Shaping a nanobody to fit an acyl carrier protein

The surface this nanobody covers lies toward the C-terminal end of its target, an acyl carrier protein from Flavobacteriaceae. It combines a stretch of loop with short helical segments, and mixes hydrophobic side chains with polar and charged ones. The structures and outcomes described here all come from computation, and none from experiment.

The target sequence is: MKKDFLKNFESILDEEPNFKLEMNSKFRDLDEWDSLTALSLIVMLDEKYNVKLSGDQIKVFETLEDIFNIL

The starting nanobody is: QVQLQESGGGLVQPGGSLRLSCAASGSITNIQMMGWYRQPPGKQREWVATILSNGKIYYADSVKGRFAISRDNAKNTVYLQMNDLKPEDTAVYYCNALIDGQNSWGQGTQVTVSS

Predicted structure:
Amino acid sequence: MKKDFLKNFESILDEEPNFKLEMNSKFRDLDEWDSLTALSLIVMLDEKYNVKLSGDQIKVFETLEDIFNIL
Amino acid sequence: QVQLQESGGGLVQPGGSLRLSCAASGSITNIQMMGWYRQPPGKQREWVATILSNGKIYYADSVKGRFAISRDNAKNTVYLQMNDLKPEDTAVYYCNALIDGQNSWGQGTQVTVSS
Repeated sequence: MKKDFLKNFESILDEEPNFKLEMNSKFRDLDEWDSLTALSLIVMLDEKYNVKLSGDQIKVFETLEDIFNIL
Repeated sequence: QVQLQESGGGLVQPGGSLRLSCAASGSITNIQMMGWYRQPPGKQREWVATILSNGKIYYADSVKGRFAISRDNAKNTVYLQMNDLKPEDTAVYYCNALIDGQNSWGQGTQVTVSS
């Protein structure tokens, strides 16, 4: 479950992450993180987890675990 | 369909308190998050506070120590206790929720802080 989520999150990235992704990782610290990556995350959560977050709601979260806990 | 209904807004003097409520109704299995946003006159909507299903709570810096979010799971209701209110807290306050994977917004309730 947690490992599947990390794989799914990594799959939204076009490039290798600049640090190892773990549940406590702050996803906005990724070099690739921008508005397009945020949209890709929203699409992935909808497709894989049937969860429709808004851009405003994503701003509340800091770590990957924060996102995982509402899935 | 899920509906969110805010209540508790009104006119209050500076330093006063109000308690907002937001009740979710409809076919509900899982409430993943609920929270409050506000739109001051002539400004963009801004985040205020959020409570997650696991009880984790977040606040905007501008309201920390003055506002308290809580929930009643039996009633599918979230509350915002607003203390030490200031004129800059004047806004339409909106309830927002993620319920059964769907994002929902309330219609808003007016809070006015003025002498």

Residues are numbered sequentially along each chain, without an antibody numbering scheme. At the outset, the binder's CDR1 reaches target Gln57, Phe61 and Ile70, while CDR2 covers Val60, Phe61, Asp66 and Ile70. CDR3 runs along the target loop from Val51 to Leu53 and also meets Gln57, and the framework touches Asp56 and Val60. Each round makes one or more swaps in the baseline, the best design so far, and is compared with it.

What does N54H do in CDR2? Predicted binding is essentially unchanged, so the starting design remains the baseline. The binder's Asn54 only grazes target Asn69, whereas histidine rests against it. Closer contact alone apparently brings no clear benefit.

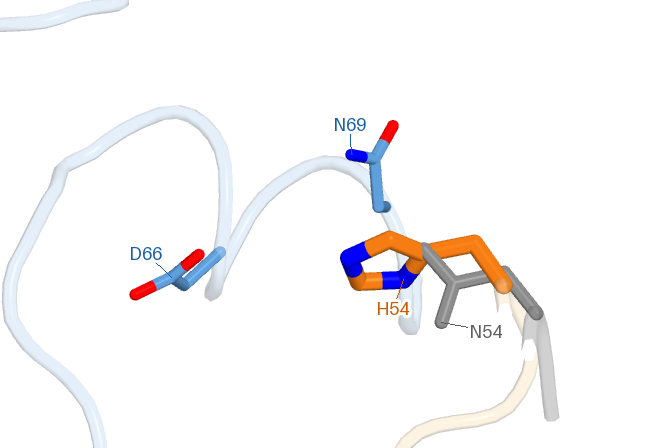
N54H near target Asp66 and Asn69, with the old side chain in gray, the new one in orange and target residues in blue. Each close-up shows one of several predicted models, with close polar atoms joined by dashes; the text goes by what most predictions agree on, which may be fewer bonds.

How does N54T fare at the same position? The modelled interface improves, and this design becomes the baseline. Threonine also turns the glancing contact with target Asn69 into proper packing. Since histidine reaches that residue without a gain, threonine's compact, branched shape may be what suits the spot.

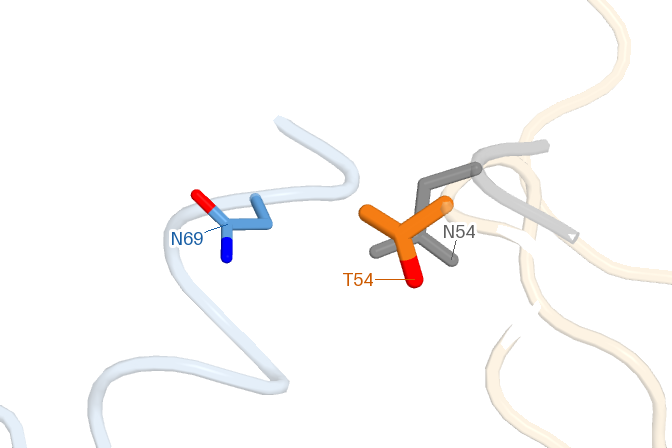
N54T beside target Asn69.

What happens with Q32I in CDR1? Predicted binding is far weaker, and the swap is dropped. The binder's Gln32 lies against target Ile70 and hydrogen-bonds to its backbone, a bond that an isoleucine side chain cannot make. However, the variant has no reliably modelled placement on the target, so its contacts cannot show whether that is the cause.

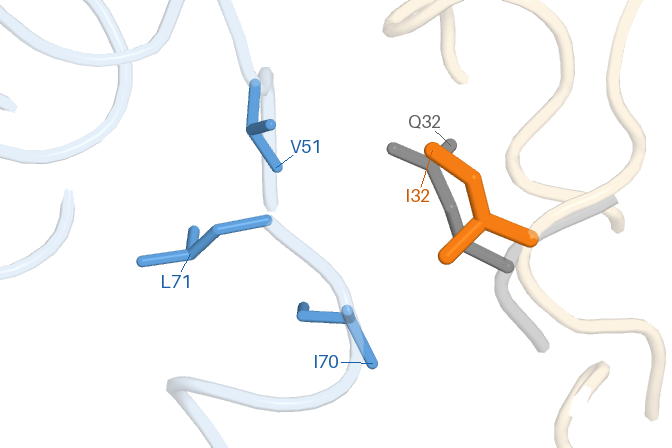
Q32I with target Val51, Ile70 and Leu71.

What comes of T54S in CDR2? Predicted affinity is lower, so threonine stays. Serine keeps the hydroxyl but lacks the methyl group, and it holds no lasting contact with target Asn69 or any other target residue. This suggests that the methyl helps threonine fill the space.

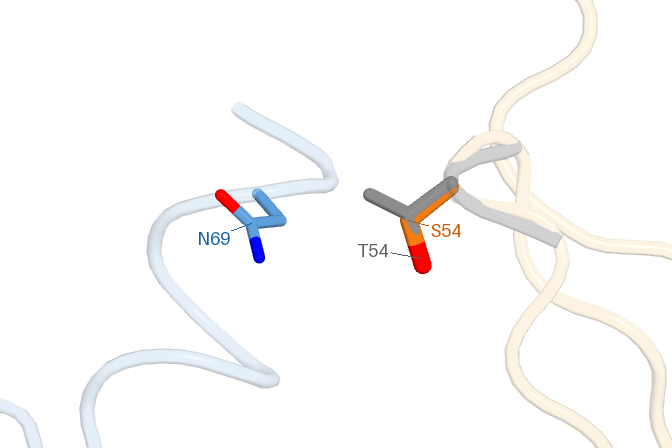
T54S next to target Asn69.

How does CDR3 respond to G101P? The modelled interface deteriorates sharply, and the baseline stands. The binder's Gly101 makes a backbone-to-backbone hydrogen bond with target Lys52, while the proline variant cannot be positioned with confidence. Proline has no backbone NH and restricts how the chain bends, either of which could upset that pairing.

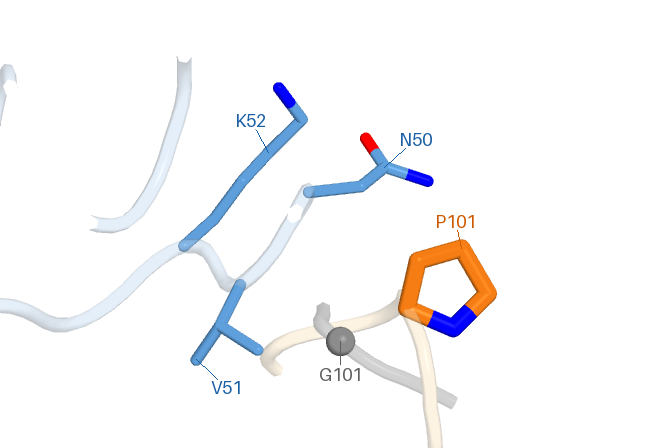
G101P alongside target Asn50, Val51 and Lys52.

What is the joint effect of N30D/L52I/S53K, spanning CDR1 and CDR2? The modelled interaction gets stronger, and all three swaps enter the baseline. Binder position 30 has no persistent target contact before or after, and Ile52 meets target Phe61 and Ile70 as leucine did. Where Ser53 only brushed target Asn69 and Ile70, the longer Lys53 lies against Ile70 and hydrogen-bonds to the backbone of Leu71.

Nearby, binder Tyr58 gains packing with target Phe61 and Asp66, while binder Lys56 loses packing with Asp66 and Leu98 with Leu53. The lysine's reach is a plausible contributor, but the gain cannot be assigned to any single swap.

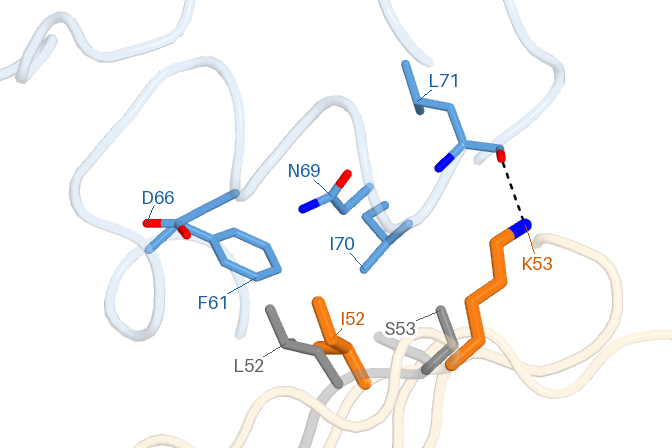
L52I/S53K among target Phe61, Asp66, Asn69, Ile70 and Leu71.

Where does Q32M/Y58V/L98Y, with a swap in each CDR, lead? Predicted affinity is much lower, and none of the three is kept. They replace the binder residues that meet target Ile70, the Val60, Phe61 and Asp66 patch, and Val51, respectively. With no dependable model of the new complex, their effects cannot be separated.

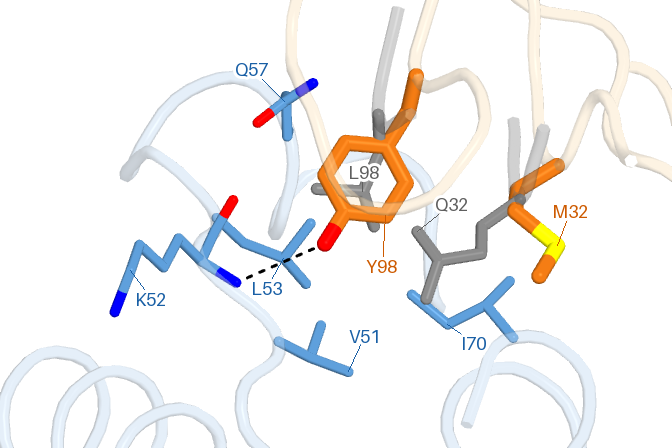
Q32M/L98Y with target Val51, Lys52, Leu53, Gln57 and Ile70.

And Y58T/G101L/N103F, in CDR2 and CDR3? The modelled interaction gets far weaker, leaving the baseline as it is. The binder gives up the Tyr58 ring, the flexible glycine beside target Lys52, and Asn103, which in this baseline hydrogen-bonds to target Ser54 and Gln57. Any of these losses could matter, and the resulting placement is too uncertain to say which does.

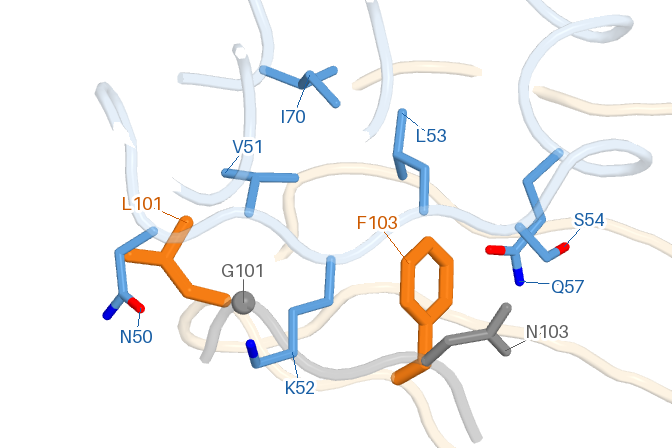
G101L/N103F near the target loop from Asn50 to Ser54, with Gln57 and Ile70.

What does K56R change in CDR2? Predicted affinity holds level, and lysine is retained. Arginine forms the same salt bridge with target Asp66, and binder Asn96 picks up packing with target Gln57. Either positive side chain seems able to serve this aspartate.

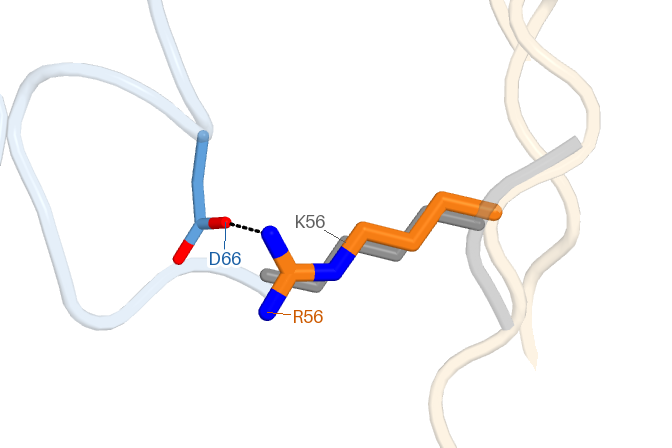
K56R opposite target Asp66.

What follows from Y58F, also in CDR2? The modelled interface is about as good as before, and the baseline keeps tyrosine. Phenylalanine still touches target Val60 and Asp66 but loses the hydrogen bond to Asp66 and the contact with Phe61, while binder Leu98 regains target Leu53. The tyrosine hydroxyl therefore looks dispensable when the ring remains.

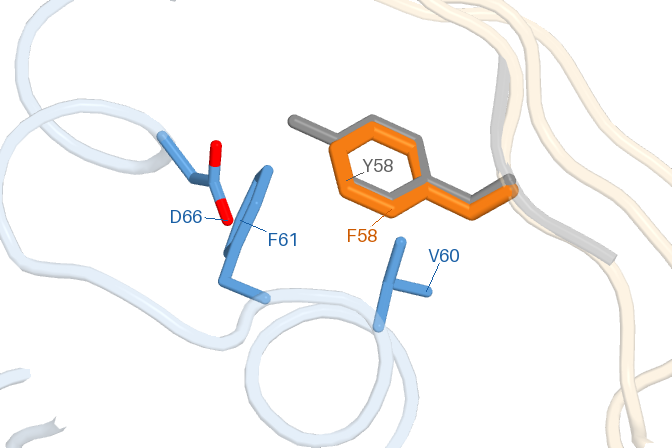
Y58F with target Val60, Phe61 and Asp66.

How does I52L/G101K/Q102N play out across CDR2 and CDR3? Predicted binding is weaker, and the set is discarded. The binder's Lys101 preserves the backbone pairing with target Lys52, touches Asn50 and Val51, and hydrogen-bonds to the backbone of Tyr49. Binder Tyr58 also gains target Glu62, and Asn96 packs against Gln57.

Against this, binder Asn102 only skims target Lys52, where glutamine made firm contact, and Leu52 meets Asp66 in place of Phe61 and Ile70. Binder Gln32 loses its bond to Ile70, and Lys53 lets go of Ile70 and Leu71. The looser hold on the target's C-terminal end may outweigh the additions, though no one swap can be blamed.

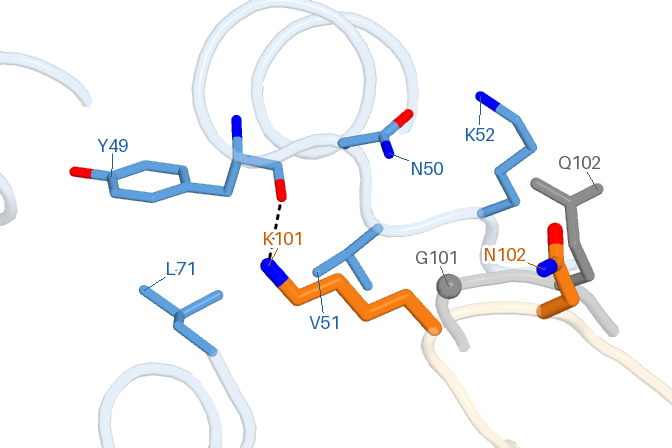
G101K/Q102N beside target Tyr49, Asn50, Val51, Lys52 and Leu71.

What does N103F do by itself in CDR3? The modelled interface deteriorates greatly, so the swap is set aside. The ring lies against target Leu53 and Gln57 but cannot reproduce asparagine's hydrogen bonds to Ser54 and Gln57. Binder Asn96 and Met33 also lose their contacts with Gln57, and Tyr58 loses Phe61, although Leu98 gains Leu53. A bulky, nonpolar group seems to disturb this polar site.

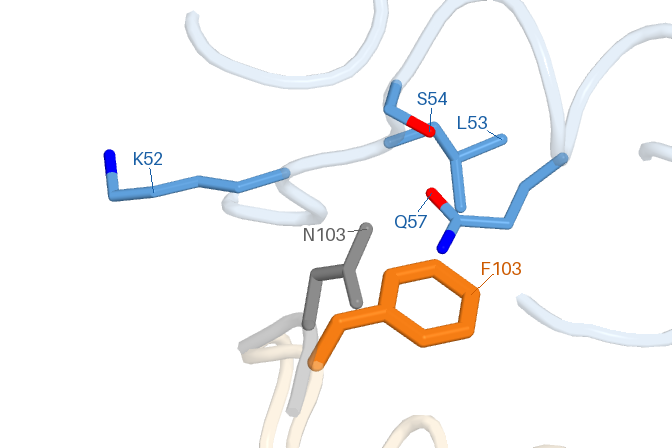
N103F with target Lys52, Leu53, Ser54 and Gln57.

How does N103H compare with the baseline? There is little change in predicted binding, and the swap is not adopted. Histidine trades asparagine's hydrogen bonds for one to the backbone of target Lys52 and rests against Ser54. Target Gln57 gains packing from binder Asn96 and a hydrogen bond from the backbone of Ala97. A ring appears tolerable here if it can hydrogen-bond.

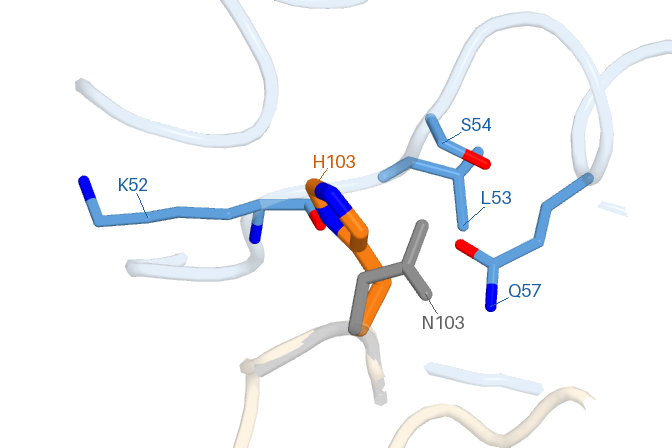
N103H with target Lys52, Leu53, Ser54 and Gln57.

What about N103E? Predicted affinity is higher, and the glutamate joins the baseline. It keeps the hydrogen bond to target Ser54 and packs against Gln57, which now bonds to the backbone of binder Ala97. Its negative charge sits close to target Asp56, normally an unfavorable arrangement. The fit with Ser54 and Gln57 may compensate, and the salt bridge from binder Arg45 to Asp56 could soften the repulsion.

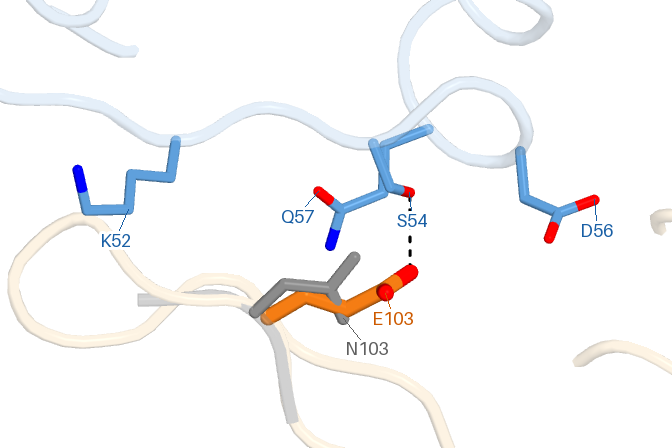
N103E among target Lys52, Ser54, Asp56 and Gln57.

What is the effect of Q32N in CDR1? The modelled interaction is much as it was, and glutamine stays. The shorter amide still hydrogen-bonds to the backbone of target Ile70 but no longer packs against that residue. Meanwhile, binder Ile52 exchanges its contact with target Phe61 for one with Asn69, apparently at little net cost.

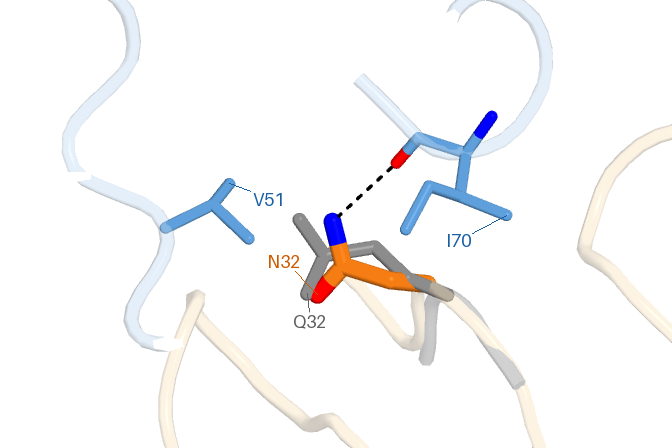
Q32N near target Val51 and Ile70.

How does CDR2 take Y58R? The modelled interaction gets weaker, so tyrosine is kept. Arginine touches target Val60 and hydrogen-bonds to its backbone, but leaves Phe61 and Asp66. Binder Ile52 also loses Phe61 and Lys53 its bond to Leu71, and extra packing by binder Met33, Lys56 and Leu98 does not make up the difference. Given that phenylalanine is tolerated, a flat aromatic ring probably suits this patch better than a flexible, charged chain.

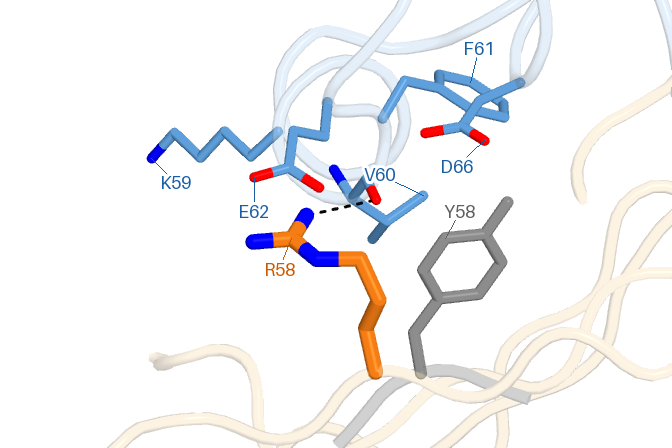
Y58R with target Lys59, Val60, Phe61, Glu62 and Asp66.

What does D100N bring to CDR3? Predicted affinity hardly moves, and the baseline is unchanged. Neither side chain stays in contact with the target, which may be why removing the charge matters so little. Elsewhere, the hydrogen bond from binder Gln32 to the backbone of target Ile70 disappears without an evident penalty.

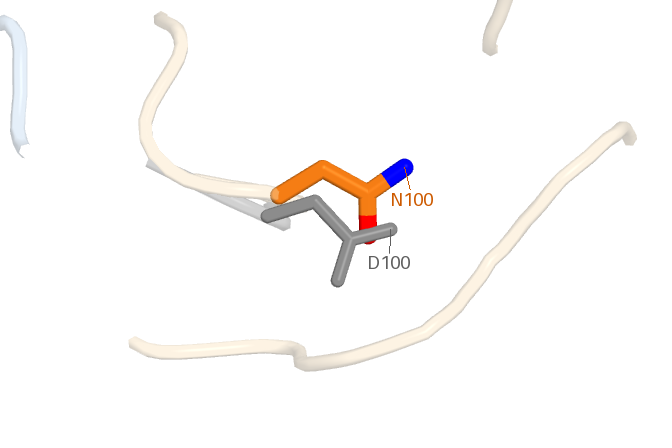
D100N, with no target residue near enough to be drawn.

What happens when Q32I is made in the present baseline? Predicted binding stays level, and the swap is not carried forward. Isoleucine lies against target Ile70 without glutamine's hydrogen bond, while binder Ile52, Lys53 and Thr54 lose contacts with Phe61, Leu71 and Asn69, respectively. The same swap was very costly earlier, so its effect depends on the rest of the binder. The swaps adopted since may steady the complex enough to absorb it.

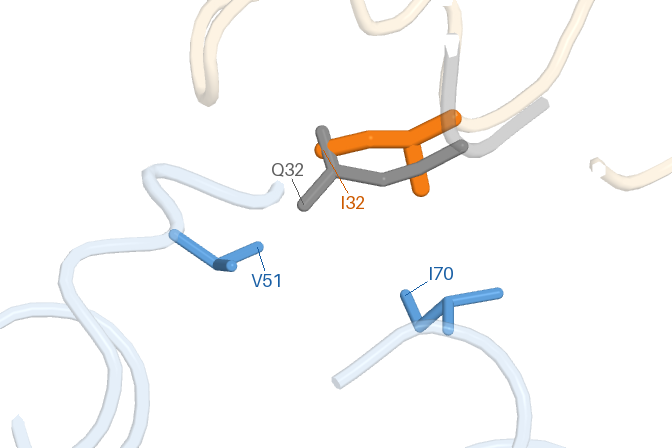
Q32I beside target Val51 and Ile70.

What results from T50V in CDR2? The modelled interface improves, making this the new baseline. Valine meets target Val60 as threonine did, and binder Trp47 in the framework gains contact with target Lys59. The two side chains are similar in shape, but valine has a methyl in place of the hydroxyl, which likely makes a better partner for the hydrophobic Val60.

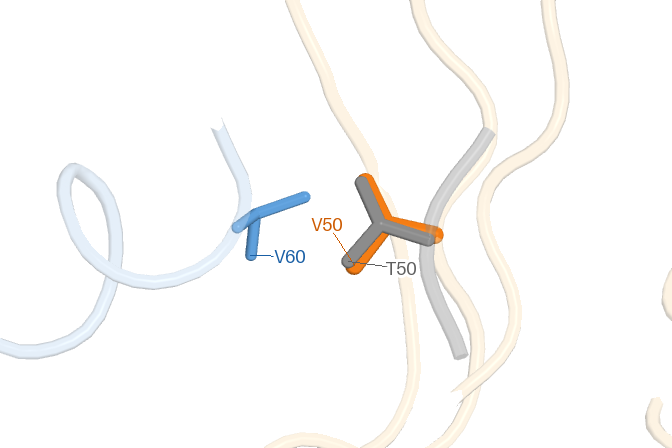
T50V against target Val60.

This design is the best overall, carrying N30D/T50V/L52I/S53K/N54T/N103E. Its interface is modelled with confidence, and its predicted binding is far stronger than that of the starting nanobody.

Its sequence is: QVQLQESGGGLVQPGGSLRLSCAASGSITDIQMMGWYRQPPGKQREWVAVIIKTGKIYYADSVKGRFAISRDNAKNTVYLQMNDLKPEDTAVYYCNALIDGQESWGQGTQVTVSS

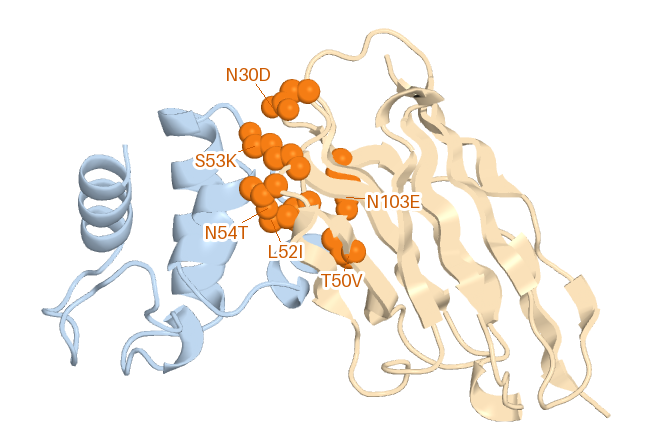
The whole final complex, with the target in pale blue, the binder in pale orange and the side chains that differ from the start as orange spheres.

So what does this target want from a binder? The predictions favor hydrophobic cover for target Val60, Phe61 and Ile70, supplied by binder Met33, Trp47, Val50, Ile52 and an aromatic ring at position 58. Around that patch, they favor a compact threonine at 54 against target Asn69 and accept lysine or arginine at 56 opposite Asp66. Binder Lys53 reaches target Ile70 and Leu71, though it was adopted only as part of a group. Glutamine at 32 is the cautious choice, since tolerance of isoleucine there depends on context.

On the polar side, the predictions favor a side chain at binder position 103 that can hydrogen-bond near target Ser54 and Gln57, with glutamate the best of those tried. The best design also keeps Asn96 bonded to target Gln57, the backbone of Gly101 paired with Lys52, and framework Tyr37, Arg45 and Trp105 around Asp56, although the asparagine and these framework residues were never varied. The models argue against proline at 101, phenylalanine at 103, arginine at 58 and serine at 54, and against accepting new contacts at the price of the hold on the target's hydrophobic patch.